# Design review: a minibinder against a bacterial cold shock protein

Target, bacterial cold shock protein: MKQGTVKWFNADKGYGFITTEDGDVFVHFSAINKEGFKTLEEGEKVTLDVEDGDRGPQAANVTPA

Starting binder: MSLEEEAFRFMEALENGEGYSRHELREALRMIRLYKRLFRPAIRRLRRRGDESSREEATALRYMIDMLDELERKIERALRRQ

Predicted starting complex, target first:
């Protein structure tokens, strides 16, 4: 589990990036643990897990901090 | 609802164990392949612009293609099991 700050999130397309101490991490809205709207705002503080894949790190279990 | 949201909703339903007919799975494959055909030229256009925000968006679309590739493989395996 890591802490991060939302770098940007395009709500219309459902993806963006979260800045962590280990670098920027791609986030898709499917990874967001929120009731109702699965969106993020620039600057929002979150906790997340980072999953390593063949093409790079990807956010999972993104939760408001 | 965007094309990305439709793909995600289908993937979420499939992962939650909802049953889909062979016809529905084949239609999903057609849509996934169409989306990937649209995303690849968009990535090229963004990379040609060369500014930072275009490069980040191209990277995001690359991740989207990878997620669709994984979903495509899951659907293909499901069709083989039917």
């Amino acid at each position: 589990m890591k802490q991060g700050t939302v770098k940007w999130f395009n709500a219309d397309k459902g993806y963006g990036f979260i800045t962590t101490e280990d670098g920027d991490v791609f986030v898709h809205f499917s990874a967001i643990n929120k009731e109702g709207f699965k969106t993020l705002e620039e600057g929002e503080k979150v906790t997340l897990d980072v999953e390593d894949g063949d093409r790079g790190p990807q956010a999972a279990n993104v939760t408001p901090a | 609802m965007s094309l990305e949201e439709e793909a995600f909703r289908f993937m979420e339903a499939l992962e939650n164990g909802e049953g889909y007919s062979r016809h529905e799975l084949r239609e999903a494959l057609r849509m996934i392949r169409l989306y990937k055909r649209l995303f690849r030229p968009a990535i090229r256009r963004l990379r040609r612009r060369g500014d930072e925000s275009s490069r980040e968006e191209a990277t995001a679309l690359r991740y989207m293609i990878d997620m669709l590739d994984e979903l495509e493989r899951k659907i293909e395996r499901a069709l083989r099991r039917q």

All structures and binding outcomes described here are computed predictions, not measurements.

1. The binder edits p.Glu5Arg and p.Asp66Asn are predicted to boost binding greatly, and this variant becomes the current lead. In helix 1, Glu5 only rests against target Phe29, whereas Arg5 also reaches target Phe37 and hydrogen-bonds to the target backbone at Ala11 and Lys38. In helix 3, Asn66 stays against target Arg55 without the former salt bridge. Arginine's reach and hydrogen-bond donors plausibly help, though neither edit is tested alone.

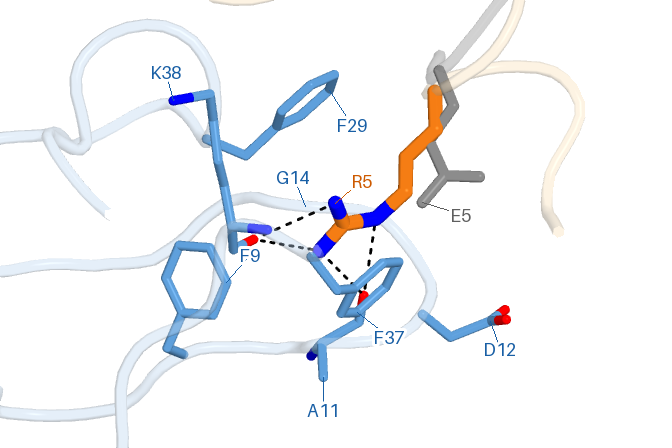
Close-up of p.Glu5Arg, with the old side chain gray, the new one orange and target residues, including Ala11, Phe29, Phe37 and Lys38, blue. Throughout, dashed lines are the polar contacts of just the one model drawn; only those that persist from model to model count as bonds in the text.

2. With p.Ser2His, p.Glu56Val and p.Asn66Gln, predicted binding is far weaker than for the current lead. The binder cannot be placed reliably, so its new contacts are unknown. In the lead, Ser2 hydrogen-bonds to the backbone of target Asp12, while Glu56 pairs with target Lys7 and hydrogen-bonds to target Trp8. Valine's inability to make such polar bonds may contribute.

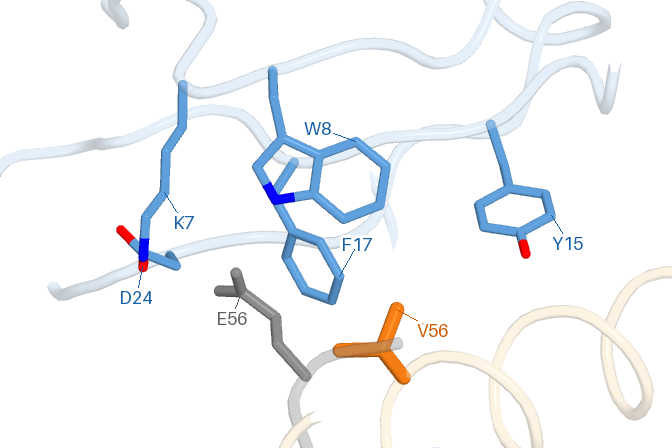
The edit p.Glu56Val, shown with target Lys7, Trp8, Phe17 and Asp24.

3. Combining p.Tyr63Phe and p.Met67Leu in helix 3 is predicted to diminish binding. Phe63 keeps a ring against target Phe26, but lacks the hydroxyl and loses the hydrogen bond to the backbone of target Pro57. Leu67, like methionine, meets target His28. Either the lost bond or leucine's branched shape could be responsible.

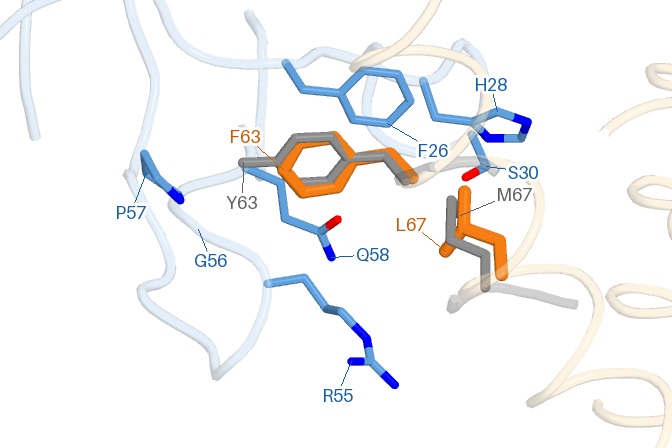
The edits p.Tyr63Phe and p.Met67Leu among target Phe26, His28, Gly56 and Pro57.

4. The variant with p.Glu56Ile, p.Tyr63Arg and p.Met67Thr is predicted to be strongly deleterious. No dependable arrangement of the complex emerges. The edits remove the polar partner of target Lys7 and Trp8, the ring beside target Phe26 and the long side chain against target His28, and any of these losses could matter.

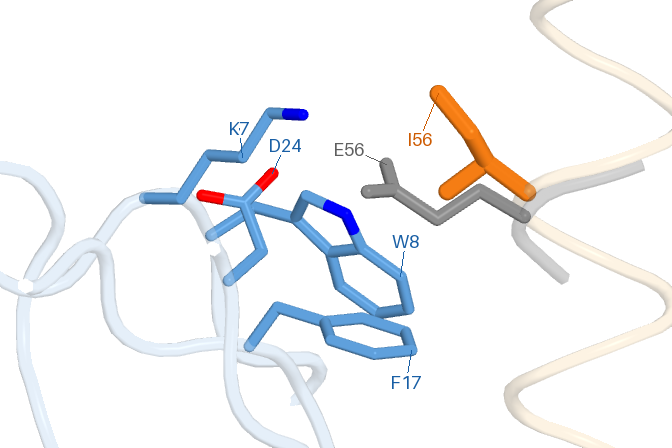
The edit p.Glu56Ile, overlaid on the current lead's pose, with target Lys7, Trp8, Phe17 and Asp24.

5. For p.Glu56Ser with p.Tyr63Phe, predicted binding is weaker. Ser56 preserves the hydrogen bond to target Trp8 but gives up target Phe17 and the salt bridge to target Lys7, which binder Glu52 takes over. Phe63 again loses the bond to target Pro57. The replacement salt bridge apparently does not make up for these losses.

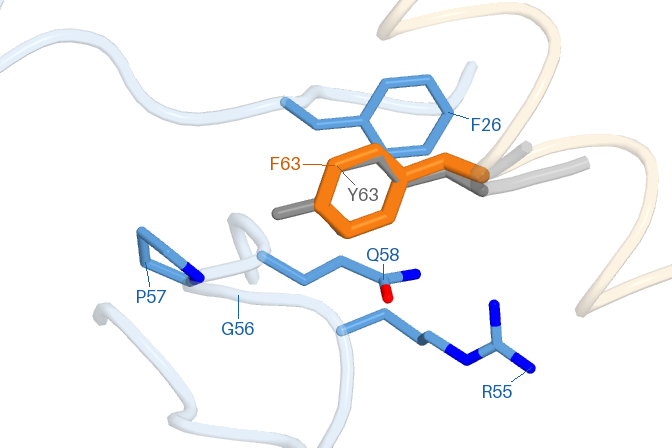
A view of p.Tyr63Phe with target Phe26 and Arg55 through Gln58.

6. Together, p.Phe8Leu, p.Thr59Leu and p.Leu61Met are predicted to diminish binding sharply. Leu8 still lies against target His28 and Phe29, and Leu59 against target Phe17, but Met61 only grazes target Tyr15, where leucine sits closely. Looser packing on that ring is one possible cause, although the contacts change little for so large a decline.

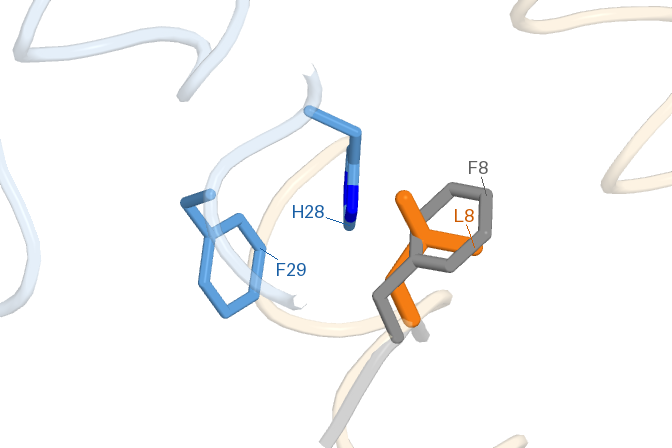
The edit p.Phe8Leu beside target His28 and Phe29.

7. Introducing p.Arg5Gln, p.Glu57Arg and p.Ala60Leu leaves predicted binding much weaker. The binder's position becomes uncertain, so only the old contacts offer clues. Ala60 nestles among target Tyr15, Phe17 and Phe26, where leucine may be too bulky, and glutamine may not reproduce the bonds from Arg5 to the target backbone. Glu57 has only a marginal contact with target Tyr15.

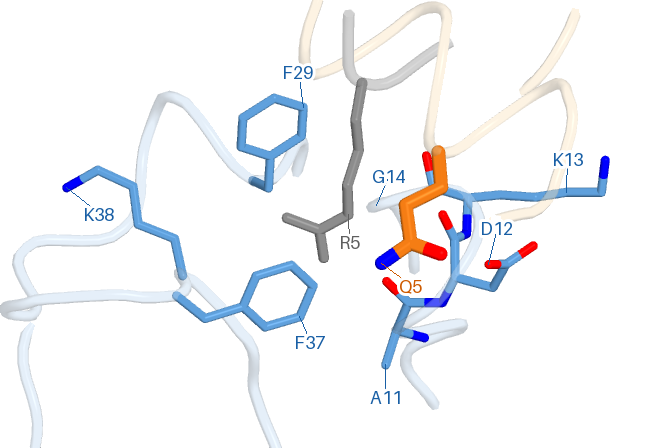
The edit p.Arg5Gln, superimposed on the current lead's pose, with target Ala11, Phe29, Phe37 and Lys38.

8. The combination of p.Phe8Gly, p.Glu56Ser and p.Tyr63Phe is predicted to boost binding greatly and becomes the current lead. It differs from variant 5 only by Gly8, so that edit turns a loss into a gain in this background. Glycine scarcely reaches target His28 and Phe29, but binder Glu4 now meets target Lys13 and Tyr15, and Arg5 meets target Asp12. Removing the bulky ring probably lets helix 1 settle differently. Ser56 retains the bond to target Trp8, and Phe63 stays against target Phe26.

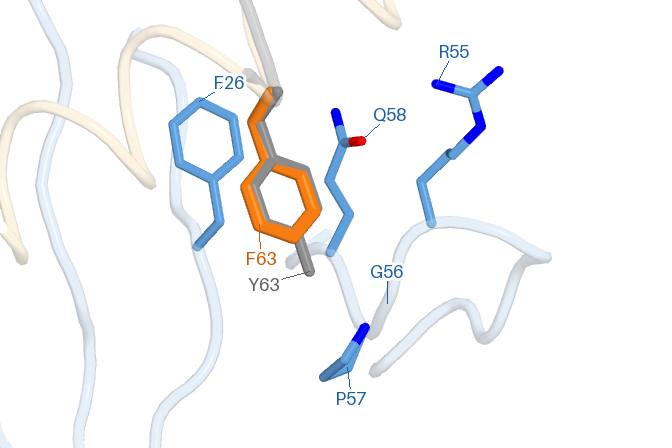
The edit p.Tyr63Phe near target Phe26, Arg55, Gly56, Pro57 and Gln58.

9. On this lead, p.Thr59Arg with p.Asp69Asn is predicted to be deleterious. Arg59 touches target Phe17 as threonine does, and position 69 has no persistent target contact before or after. The contacts do not explain the decline, though both edits make helix 3 more positive.

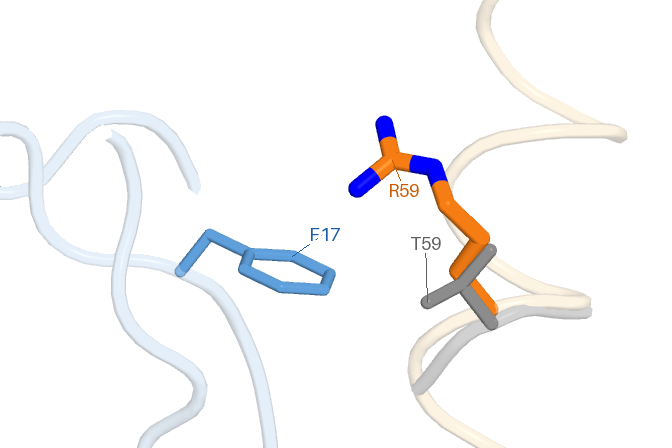
The edit p.Thr59Arg next to target Phe17.

10. Pairing p.Met11Leu with p.Met67Leu makes predicted binding far weaker. Position 11 still only brushes target His28, and Leu67 retains target Phe26 and His28, so no lost contact accounts for this. Since variant 3 also contains Leu67, flexible, unbranched methionine may fit these rings better, but the edit is not isolated.

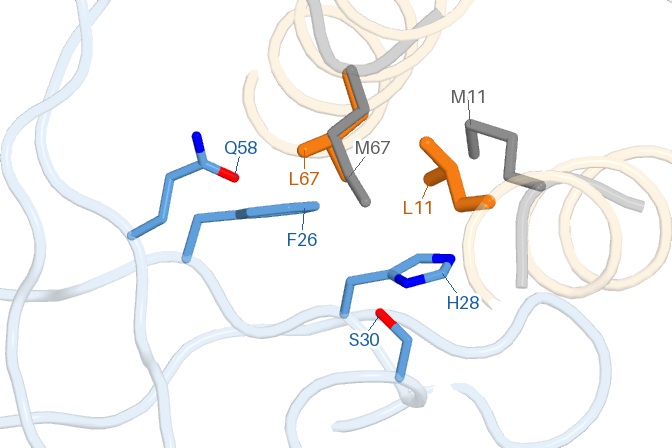
The edits p.Met67Leu and p.Met11Leu with target Phe26, His28, Ser30 and Gln58.

11. The edits p.Thr59Arg and p.Arg62Glu are predicted to be roughly neutral together, and the current lead stays. Arg59 again lies against target Phe17. Glu62 removes a positive charge close to target Arg55, though it hardly contacts that residue. Relief of this repulsion may offset a cost of Arg59.

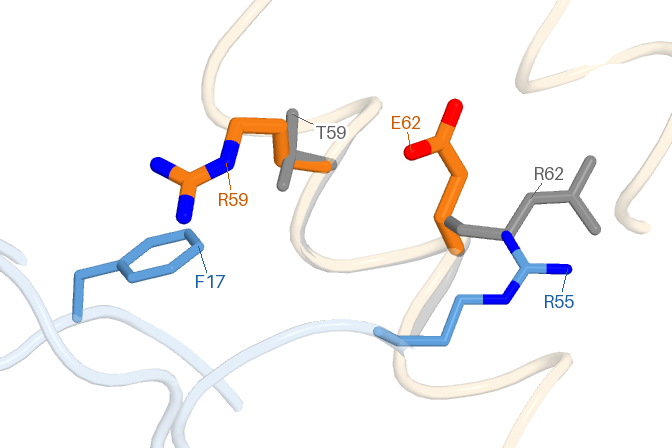
The edits p.Thr59Arg and p.Arg62Glu alongside target Phe17 and Arg55.

12. With p.Ser56Arg and p.Leu61Phe, predicted binding falls steeply. The modelled complex is too uncertain to show new contacts. In the lead, Ser56 hydrogen-bonds to target Trp8 and Leu61 rests on target Tyr15. Both replacements are larger and may crowd this aromatic surface.

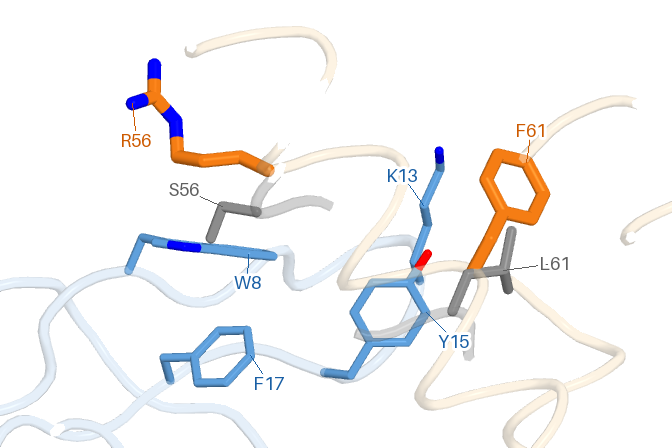
The edits p.Ser56Arg and p.Leu61Phe, placed on the current lead's pose, with target Trp8, Lys13, Tyr15 and Phe17.

13. In helix 1, p.Glu4Asp and p.Arg9Gln are predicted to diminish binding greatly. The shorter Asp4 gains a hydrogen bond to target Tyr15 but loses the salt bridge to target Lys13. Gln9 keeps contact with target Phe29, while binder Met67 loses target Phe26. Glutamate's reach may matter here, although a cost from Gln9 cannot be excluded.

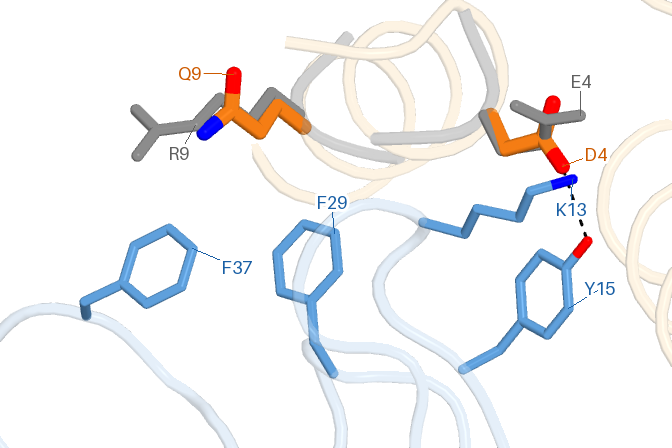
A view of p.Glu4Asp and p.Arg9Gln with target Lys13, Tyr15, Phe29 and Phe37.

14. The variant carrying p.Glu12Asp and p.Asn66Asp is predicted to be highly deleterious. Asp12 loses the salt bridge to target Lys38 and most of the contact with target Ser30. Asp66 trades a hydrogen bond to target Arg55 for a salt bridge, and binder Leu61 parts from target Tyr15. The acid at position 12 may simply be too short for its lysine partner.

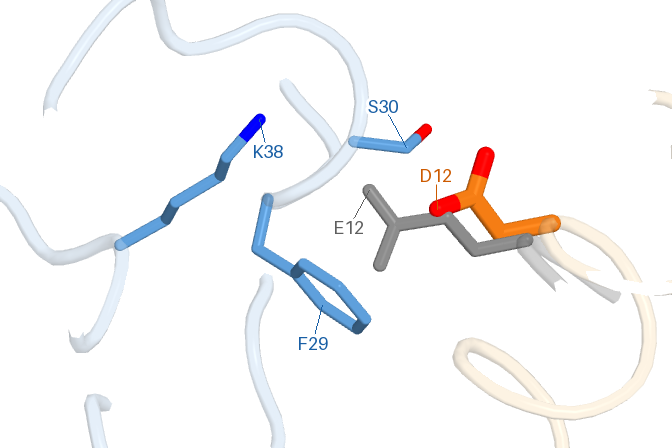
The edit p.Glu12Asp with target Phe29, Ser30 and Lys38.

15. With p.Arg62Glu and p.Glu72Arg, predicted binding is stronger, and both edits enter the current lead. Glu62 replaces a like-charge encounter with target Arg55 by a salt bridge. Position 72 makes no lasting target contact with either side chain. The new charge pair is the likelier explanation, consistent with variant 11, but Arg72 could help indirectly.

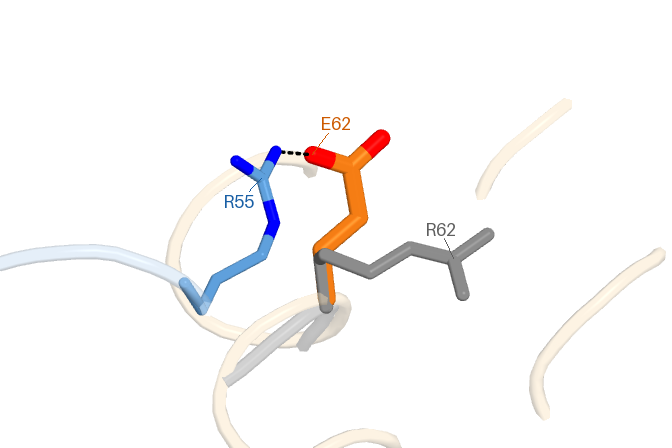
The edit p.Arg62Glu beside target Arg55.

16. Adding p.Phe39Tyr, p.Thr59Arg and p.Leu71Thr is predicted to diminish binding severely. Positions 39, in helix 2, and 71, in helix 3, do not steadily engage the target, and Arg59 keeps target Phe17. Elsewhere, binder Glu4 loses target Tyr15, and Arg5 loses target Asp12 and its backbone hydrogen bond to target Lys13. Changes within the helical bundle may be shifting helix 1.

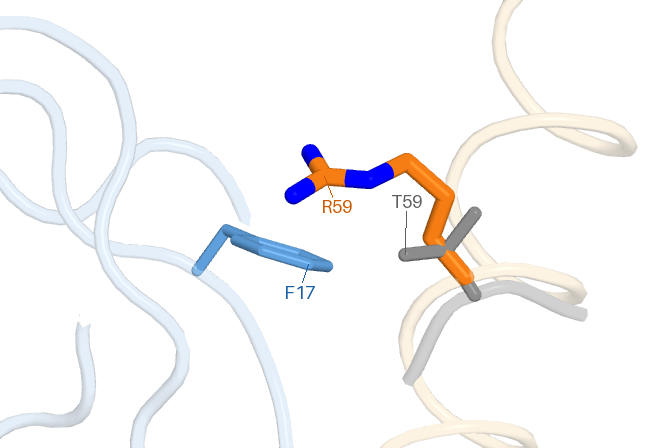
A view of p.Thr59Arg and target Phe17.

17. The pair p.Leu3Pro and p.Asn66Asp is predicted to be about neutral and is not carried forward. Position 3 stays clear of sustained target contact, while Asp66 adds a salt bridge to target Arg55 without evident benefit. This suggests that Asp12 is the main liability in variant 14, although the backgrounds differ.

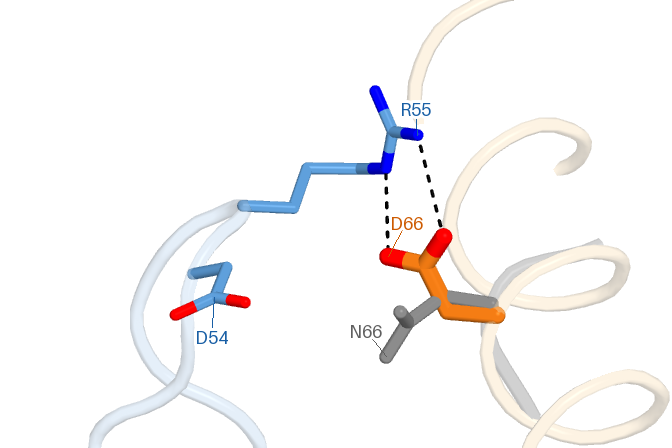
The edit p.Asn66Asp near target Asp54 and Arg55.

18. For p.His23Arg, p.Phe39Tyr and p.Thr59Arg, predicted binding is much weaker. Neither helix 2 position holds a target contact, and Arg59 remains on target Phe17. Helix 1 again loosens, with Glu4 losing target Tyr15, Arg5 its backbone bond to target Lys13, and Glu12 its salt bridge to target Lys38. The resemblance to variant 16 points to Tyr39, Arg59 or both.

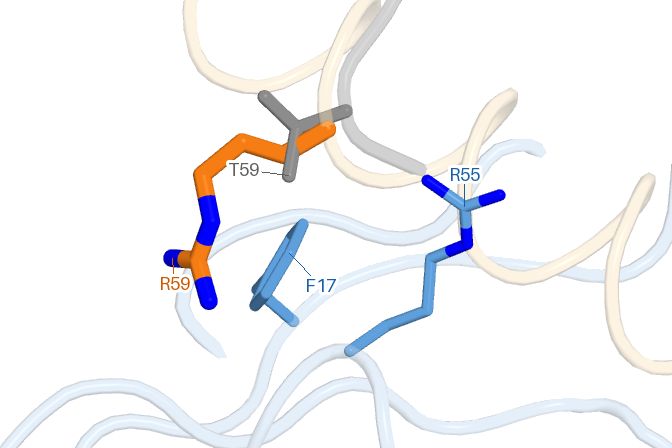
The edit p.Thr59Arg with target Phe17 and Arg55.

19. The edits p.Asn66Lys and p.Arg73Phe are predicted to be deleterious. Lys66 gains a hydrogen bond to the backbone of target Arg55, whose salt bridge shifts from binder Glu62 to Glu70. Phe73 cannot keep arginine's salt bridge to target Asp54. The disturbed charge pairing plausibly outweighs the new bond.

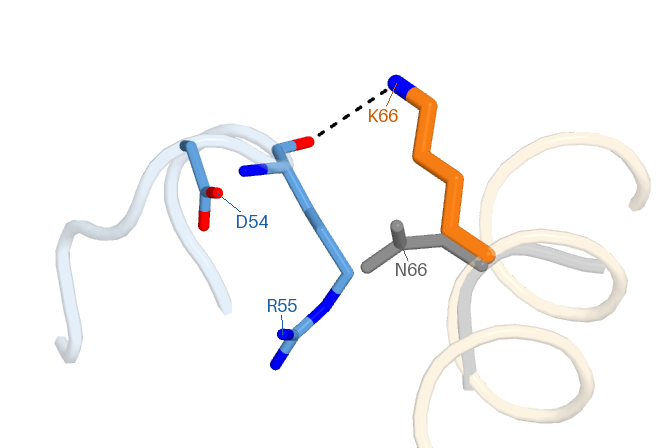
A view of p.Asn66Lys with target Asp54 and Arg55.

The best design overall is variant 15, whose predicted binding is far stronger than that of the start and whose interface is modelled with confidence. It carries p.Glu5Arg, p.Phe8Gly, p.Glu56Ser, p.Arg62Glu, p.Tyr63Phe, p.Asp66Asn and p.Glu72Arg.

Final binder: MSLEREAGRFMEALENGEGYSRHELREALRMIRLYKRLFRPAIRRLRRRGDESSRSEATALEFMINMLDELRRKIERALRRQ

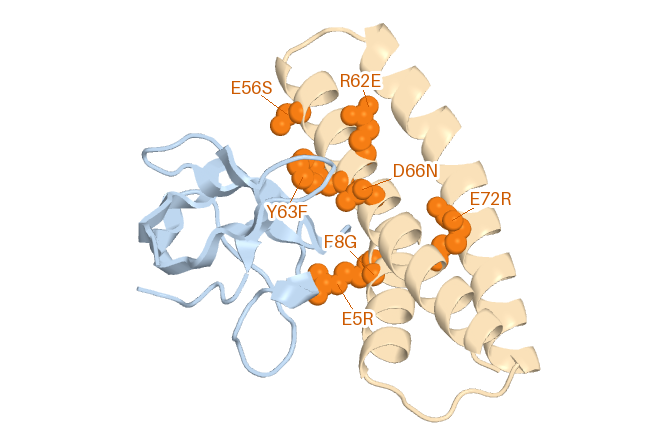
The whole final complex, with the target pale blue, the binder pale orange and side chains that differ from the start as orange spheres.

The predictions favor a binder whose helix 3 covers the target's aromatic strands, formed around Trp8, Tyr15, Phe17, Phe26 and His28. On the binder, this means a hydrogen-bonding side chain such as serine at 56, compact Thr59 and Ala60, Leu61, an aromatic ring at 63, and flexible methionines at 64 and 67. Complementary charges border this patch, with binder Glu62 facing target Arg55 and binder Arg73 facing target Asp54. Position 66 appears to accept asparagine or aspartate.

In helix 1, the predictions favor Arg5 for its bonds to the target backbone and its packing against target Phe29 and Phe37. They also favor glutamates at 4 and 12, long enough to reach target Lys13 and Lys38, and glycine at 8, at least alongside Ser56 and Phe63.

Because the edits come in groups, most individual preferences remain inferences. With that limit, the predictions argue against hydrophobic or large basic residues at 56, larger side chains at 59 to 61, branched replacements for Met67, shorter acids at 4 and 12, and changes elsewhere in the bundle that loosen the contacts of helix 1.